# Designing an antibody Fv against flagellar protein FliT

The binder covers a largely helical face of FliT, a flagellar protein from a Chlamydiia bacterium, where acidic side chains lie among leucines, isoleucines and phenylalanines. Every effect on binding described here, like every structure, is predicted by computation rather than measured.

Target sequence: MEKLFYEIESTIDQLISNAQVLHRIAFDEGYADESDALRKMQESLLCRLIERDQQLEAFGLKDNLTEKFQIIEEKLSYFSHLNHQLVNKTFQHYSKS

Starting Fv: VH: QVQLQESGPGLVAPSQSLSITCTVSGFSVTISGFNWVRQPPGKGLEWLGMISINGYTSYNSALKSRLSISKDNSKSQVFLKMNSLHTDDTARYYCARRRLIIIGYWGQGTTVTVSS VL: DIVLTQSPASLSASVGETVTITCRASGNLIAGVAWYQQKQGKSPQLLVYYTGRRADGVPSRFSGSGSGTQYSLKINSLQPDDFGSYYCQHNGWYGVTFGGGTKLEIK

A model of the two together, with the target as the first chain:
């Protein structure tokens, strides 16, 4: 159980770092290869996160884990915010062209 | 065993407010997010909104002005409130559990009819 | 907001046939789709998550696939118990979107 939470939190931390770099370099033609690599990494990390979420279902959930879930959700919410900003930026960028 | 059970008023007059309670057992409301979904008779599923583990809420943009979702951790309950009802709000209302991402457990739903 | 368009809206098929239901998104889906089965008078049940991963207890005759904006659910060797409605679903970061549904009727 503790290892699973560590893996989930680590995956979300990597998603956050990945999104922060994407946010900075998206649509810069000088970084197109890096942007593509970061998008593929995002897909891999999301796949891993979803697998870990399914593994949580198998173990059952207990009240003594509340603080761990609160931290994980706070990080996931922050990632979701960054990703939403990136999607909006993508839409605006291509709408101008 | 994980269970979600919706309880609502059954019949409500137009312009009044709807309150539905989702009672949760078999897991803690403090470690799960919850979604509300409705289904009008003979029609598809419509997402209404959600409340996260930390109490963050988000709503269907078309209905946002009429919706409120809350939870009471001490009672193991999640609440849906909808104001200014129309006959088009007649539907079966479901609560569903989301752990981090996946929505895997649904209540049986409760039917609400909006009619004079 | 992402819109999910399912087709066909309804489908009649015989036991033993293979059917495919499609879900088209108005924009690229990074986290893919989930598929739900709803039998008449029952709550939706998760069949597939993250495009192609079957939920626990779901028979292997159900398979999902797709990427980008195009997704599908395939049901091999259709059984009498498979008739009902099917919904694709996208979990957006600020909300959830369902497709319009596909009603599968046994011929």
């Amino acid at each position: 159980m503790e290892k699973l939470f560590y893996e989930i939190e680590s995956t979300i931390d990597q998603l956050i770092s990945n999104a922060q770099v994407l946010h900075r370099i998206a649509f810069d033609e000088g970084y197109a290869d890096e942007s593509d690599a970061l998008r593929k990494m995002q897909e891999s990390l999301l796949c891993r996160l979803i697998e870990r979420d399914q593994q949580l279902e198998a173990f059952g959930l207990k009240d003594n884990l509340t603080e761990k879930f609160q931290i994980i959700e706070e990080k996931l919410s922050y990632f979701s915010h960054l990703n939403h900003q990136l999607v909006n930026k993508t839409f605006q960028h291509y709408s101008k062209s | 065993q994980v269970q979600l059970q919706e309880s609502g008023p059954g019949l409500v007059a137009p312009s009044q407010s709807l309150s539905i309670t989702c009672t949760v057992s078999g897991f803690s409301v403090t470690i799960s997010g919850f979604n509300w979904v409705r289904q009008p008779p003979g029609k598809g599923l419509e997402w209404l909104g959600m409340i996260s583990i930390n109490g963050y809420t988000s709503y269907n943009s078309a209905l946002k002005s009429r919706l409120s979702i809350s939870k009471d951790n001490s009672k193991s309950q999640v609440f849906l409130k909808m104001n200014s009802l129309h006959t088009d709000d007649t539907a079966r209302y479901y609560c569903a559990r989301r752990r981090l991402i996946i929505i895997g457990y649904w209540g049986q739903g409760t039917t609400v009819t909006v009619s004079s | 907001d992402i819109v999910l368009t399912q087709s066909p809206a309804s489908l009649s098929a015989s036991v033993g046939e293979t059917v495919t239901i499609t879900c088209r998104a108005s924009g690229n889906l990074i986290a893919g789709v989930a598929w739900y089965q709803q039998k008449q008078g029952k709550s939706p049940q998760l069949l597939v998550y993250y495009t192609g991963r079957r939920a626990d207890g779901v028979p292997s005759r159900f398979s999902g696939s797709g990427s980008g904006t195009q997704y599908s659910l395939k049901i091999n060797s259709l059984q009498p118990d498979d008739f009902g409605s099917y919904y694709c679903q996208h979990n957006g970061w600020y909300g959830v979107t369902f497709g319009g549904g596909t009603k599968l009727e046994i011929k």

Residues are numbered sequentially along each chain, without an antibody numbering scheme.

1. Heavy-chain N54L with light-chain Y94S is expected to hurt badly compared with the starting design. The asparagine hydrogen-bonds to target Q70 and E73, while the tyrosine meets target S80, H81 and H84. The mutant cannot be placed reliably, so blaming the loss of those contacts is only an inference.

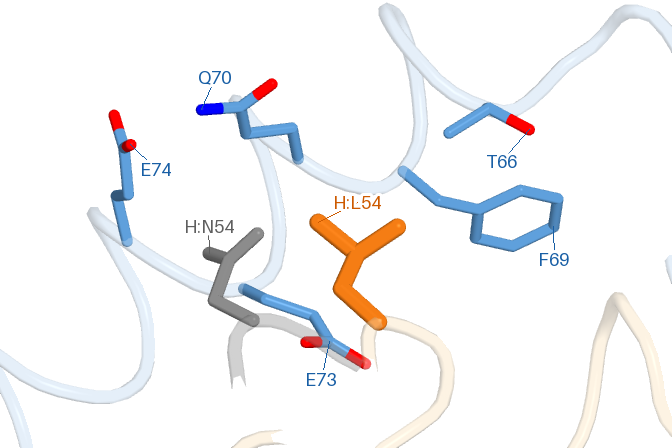
Heavy-chain N54L near target Q70 and E73, with the old side chain gray, the new one orange and target residues blue. Throughout, dashed lines are the polar contacts of just the one model drawn; the text counts only contacts that most of the models share.

2. Light-chain T51K and R53F together are expected to help. The threonine has no lasting contact, whereas the lysine forms a salt bridge with target E43. The phenylalanine gives up arginine's bridge to target E51 but lies against C47, I50 and E51, plausibly covering more nonpolar surface. Either could be responsible, and both carry forward as the best design so far.

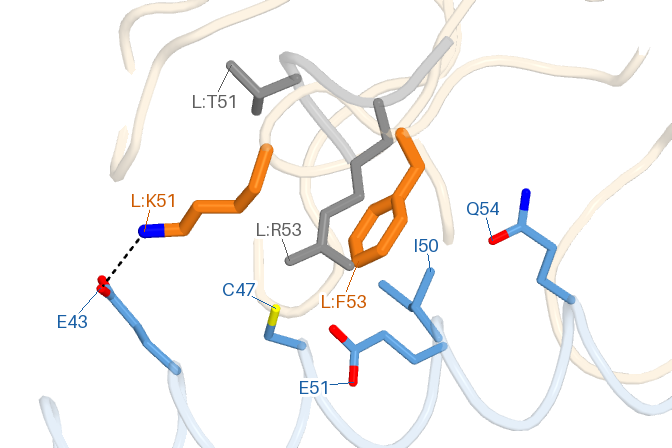
Light-chain T51K and R53F beside target E43, C47, I50 and E51.

3. Combining heavy-chain F27V, I53R and R97I with light-chain Y50F is expected to hurt severely. No dependable complex emerges. Possible causes include removing heavy-chain R97's salt bridge to target E57 and putting a charge where heavy-chain I53 rests on target F69.

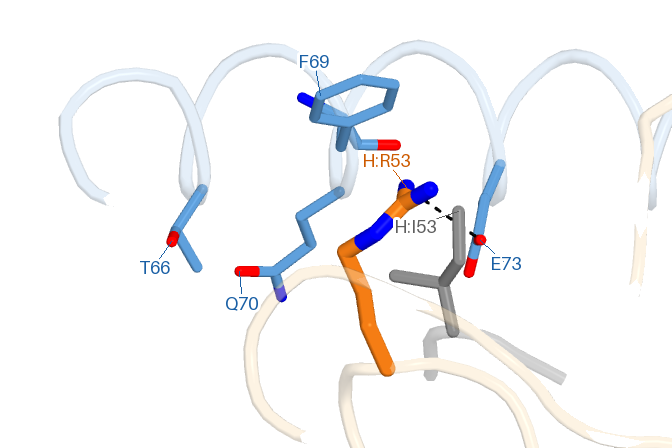
Heavy-chain I53R among target T66, F69, Q70 and E73.

4. Heavy-chain I31Q, S52P and L100T, plus light-chain I30V, are expected to hurt greatly. Heavy-chain I31 and L100 both lie against hydrophobic target residues, including F69, and heavy-chain S52 hydrogen-bonds to target E73. More polar side chains may suit that hydrophobic patch poorly, but the mutant's position is too uncertain to tell.

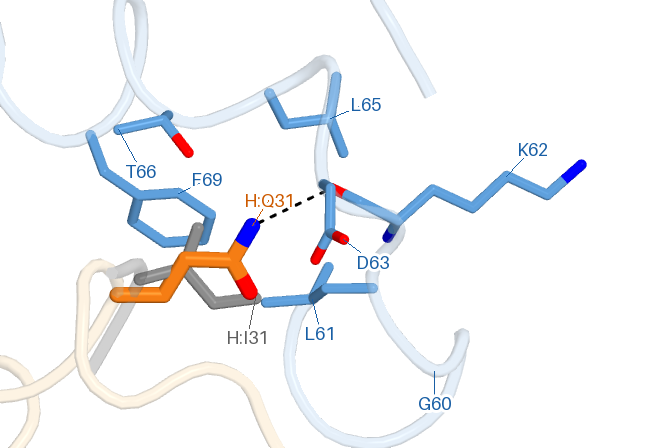
Heavy-chain I31Q near target L61, T66 and F69.

5. Pairing heavy-chain L100Y with light-chain Y50F is expected to hurt. The new tyrosine still touches target D53, I72 and L76 but loses I8, L56, F69 and a backbone hydrogen bond to D53. The phenylalanine keeps its packing but lacks the hydroxyl that bonds to the backbone of target E43. Heavy-chain hydrogen bonds to target E73 also disappear, so the cost may be shared.

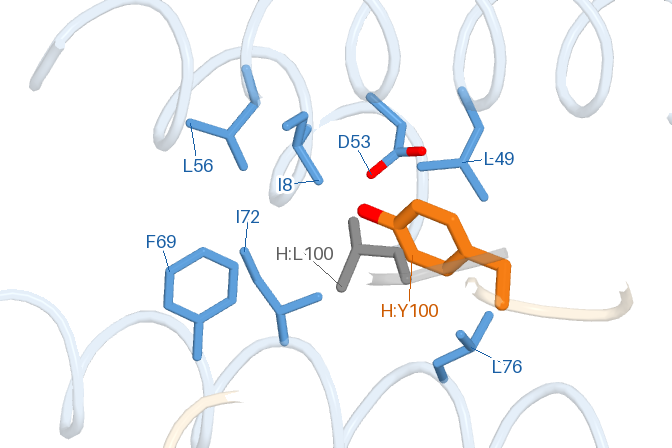
Heavy-chain L100Y amid target D53, F69, I72 and L76.

6. The mutant carrying heavy-chain N54R and light-chain K51Y, W93K and Y94N is expected to hurt binding. The arginine trades hydrogen bonds with target Q70 and E73 for a salt bridge to E74. The light chain loses its bridge to target E43 and its tryptophan contacts with L76 and S80. The whole binder shifts too, which makes blame hard to assign.

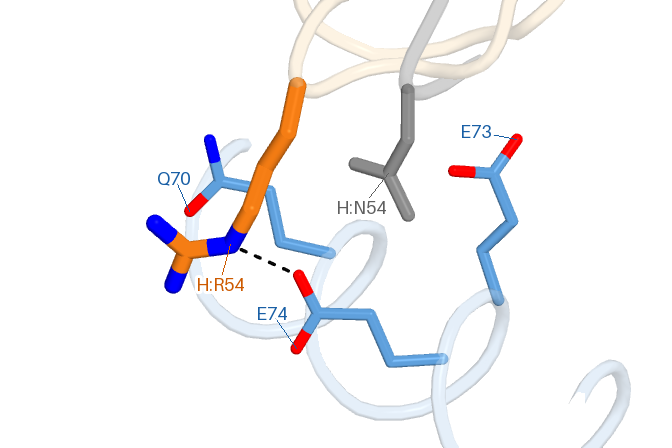
Heavy-chain N54R beside target Q70, E73 and E74.

7. On its own, light-chain A31F is expected to help. The alanine only grazes target L46, while the phenylalanine settles against it, probably burying hydrophobic surface that a methyl group cannot cover. With nothing else changed, the credit is clear, and the replacement joins the best design so far.

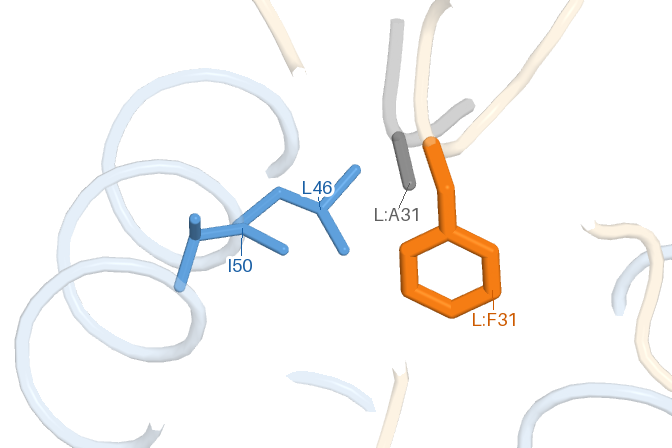
Light-chain A31F next to target L46 and I50.

8. Heavy-chain I31L, I53D and Y105V with light-chain K51L are expected to hurt a great deal. The replacements remove side chains that bond to target E57 and E43, and put an aspartate beside target E73. Charge repulsion is a reasonable suspicion, though there is no trustworthy model of this complex.

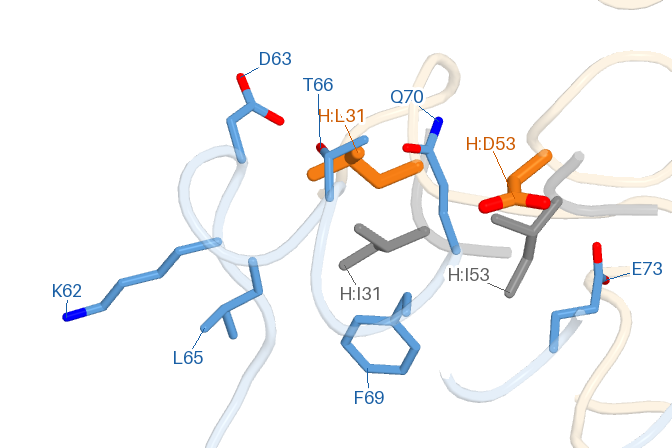
Heavy-chain I31L and I53D, laid onto the earlier design's pose, near target T66, F69 and E73.

9. Heavy-chain L100F and I101L are expected to make little difference, and neither is kept. The phenylalanine retains target D53, F69 and I72, exchanging I8 and L56 for L76. The new leucine loses isoleucine's contacts with target L49 and D53. This patch seems to accept a nonpolar ring, although the two replacements could be offsetting each other.

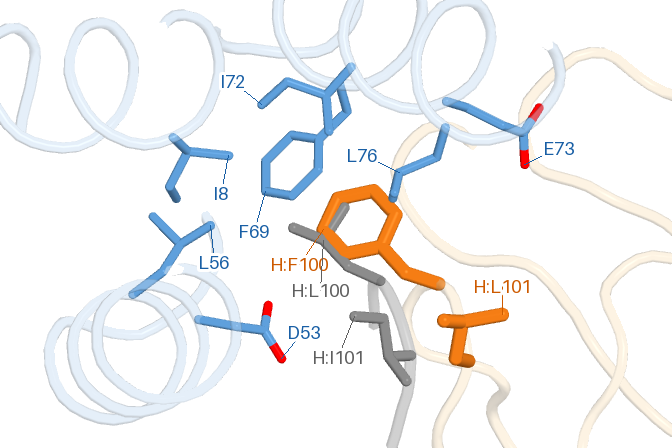
Heavy-chain L100F and I101L with target D53, F69, I72 and L76.

10. Taken together, heavy-chain S52T and N54S and light-chain K51L and F53P are expected to hurt. Both heavy-chain positions still hydrogen-bond to target E73. The leucine, however, cannot pair with target E43, and the proline loses the ring's contacts with C47, I50 and E51, so the light-chain changes look the likelier cause.

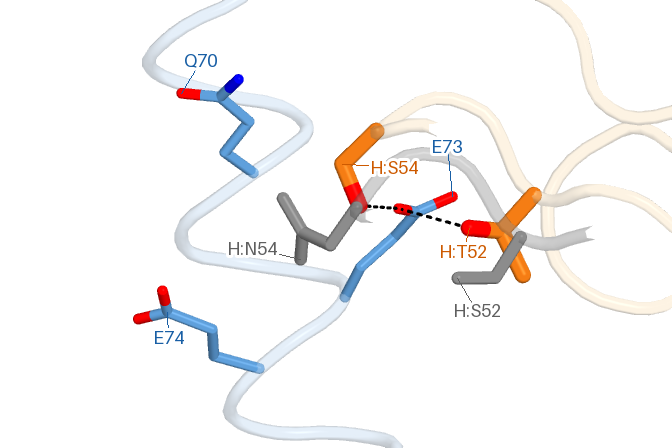
Heavy-chain S52T and N54S near target Q70, E73 and E74.

11. Light-chain G92D is expected neither to help nor to hurt, and is set aside. The glycine makes no steady contact, and the aspartate merely brushes target S80. Heavy-chain salt bridges to target D53 and E73 drop out without an evident penalty, which the contacts do not explain.

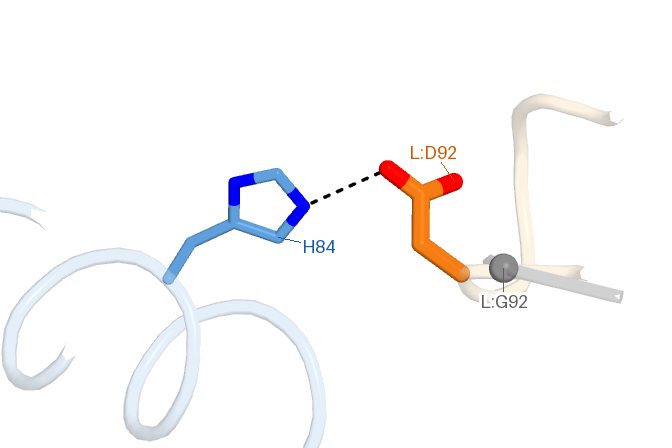
Light-chain G92D with target H84.

12. With heavy-chain N54S and light-chain F31Y, predicted binding is about the same. The tyrosine keeps target L46, reaches F79 and hydrogen-bonds to S80. The serine loses target Q70 and holds E73 only through its backbone. Gains and losses may cancel, and the best design so far stands.

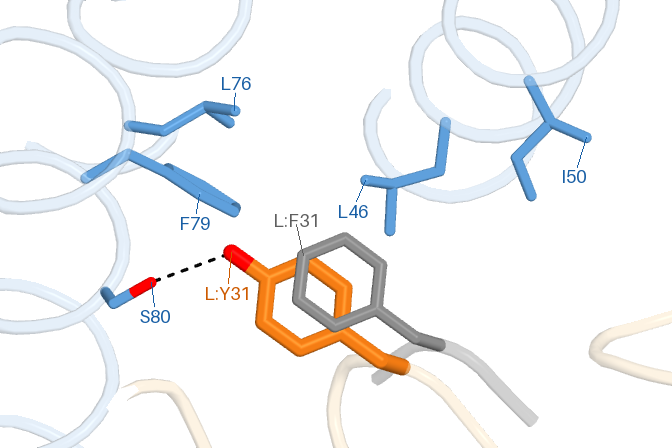
Light-chain F31Y beside target L46, F79 and S80.

13. Light-chain Y50D and K51I are expected to hurt. The tyrosine spans target L46, C47 and I50, but the aspartate reaches only I50. The isoleucine touches target C47 and I50, yet both polar links to E43 are gone. A smaller, more negative loop probably fits this partly acidic, partly hydrophobic surface less well.

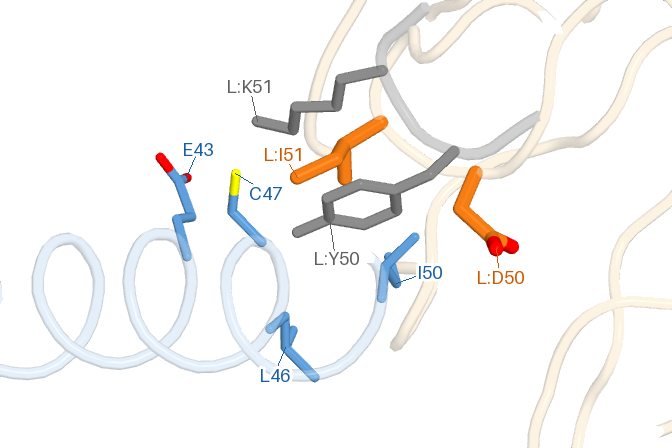
Light-chain Y50D and K51I facing target E43, L46, C47 and I50.

14. Light-chain W93L alone is expected to be neutral, and is not adopted. The tryptophan touches target E73, L76, S77 and S80, and the leucine only L76. Apparently the ring's wider footprint adds little here.

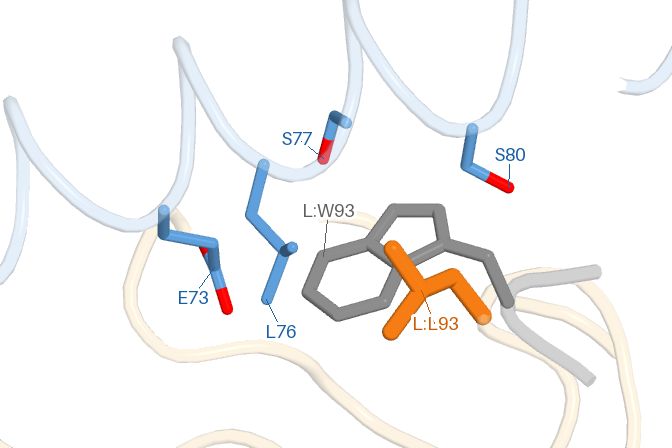
Light-chain W93L near target E73, L76, S77 and S80.

15. Heavy-chain N54R and I102V with light-chain V33A and G92D are expected to help, and all four enter the best design so far. The arginine again exchanges hydrogen bonds to target Q70 and E73 for a salt bridge with E74, while heavy-chain F27 and R97 gain contact with target L61. The valine and alanine make no steady contact, and the aspartate just grazes target H84. The bridge is a tempting explanation, but mutant 6 has it too, and no mutant isolates it.

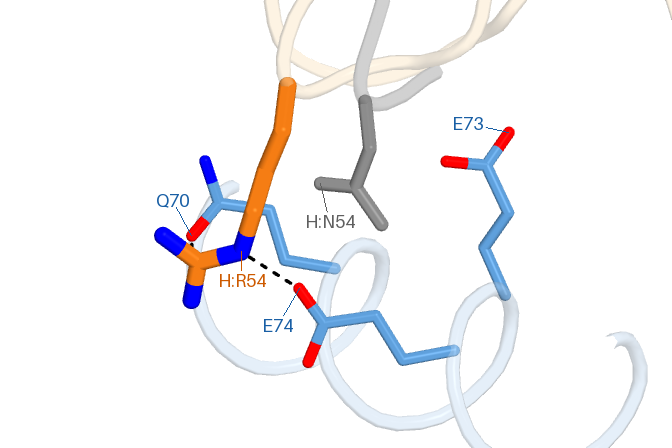
Heavy-chain N54R alongside target Q70, E73 and E74.

16. Heavy-chain I31L combined with light-chain Y50R is expected to hurt, so neither is retained. The leucine adds target K62 and L65 to its contacts. The arginine gains a salt bridge to target E43 but leaves L46 and I50. The new charge pair may not repay the lost aromatic packing, though the leucine could also contribute.

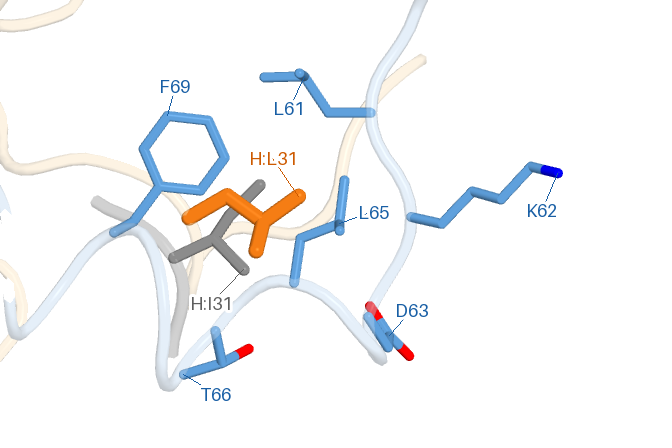
Heavy-chain I31L among target L61, K62, L65, T66 and F69.

The best design overall is mutant 15, which is predicted to bind far better than the start. It carries heavy-chain N54R and I102V and light-chain A31F, V33A, T51K, R53F and G92D.

Final Fv: VH: QVQLQESGPGLVAPSQSLSITCTVSGFSVTISGFNWVRQPPGKGLEWLGMISIRGYTSYNSALKSRLSISKDNSKSQVFLKMNSLHTDDTARYYCARRRLIVIGYWGQGTTVTVSS VL: DIVLTQSPASLSASVGETVTITCRASGNLIFGAAWYQQKQGKSPQLLVYYKGFRADGVPSRFSGSGSGTQYSLKINSLQPDDFGSYYCQHNDWYGVTFGGGTKLEIK

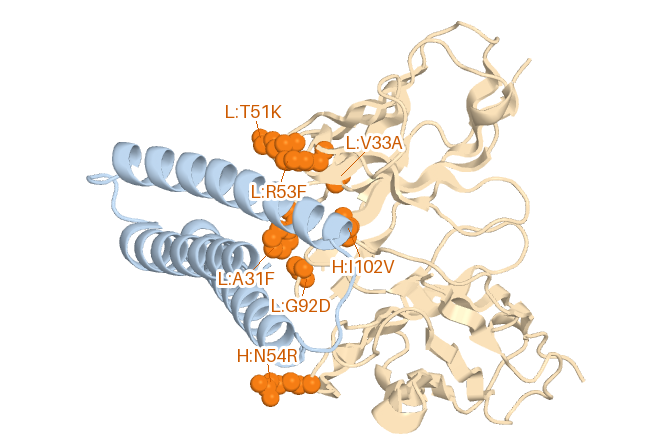
The whole final complex, with the target pale blue, the binder pale orange and side chains that differ from the start as orange spheres.

Against this target, the predictions favor covering hydrophobic patches and placing positive charges by the neighboring acids. Aromatic rings at light-chain 31, 50 and 53 cover target L46, C47 and I50, with light-chain K51 reaching target E43. Light-chain F31 has the cleanest support. Every mutant that replaces light-chain Y50 or K51 fares worse, though always with more than one change.

On the heavy chain, the favored design has nonpolar side chains at 31, 53 and 100, which between them meet target L49, L61, F69 and L76. Heavy-chain arginines 54, 97, 98 and 99 pair with target E74, E57, E73 and D53, respectively. Light-chain 92 and 93 appear more forgiving. With the caution that the evidence comes from combined replacements, the predictions argue against polar or charged side chains at those three nonpolar heavy-chain positions, and against giving up the rings at light-chain 50 and 53, even for a salt bridge.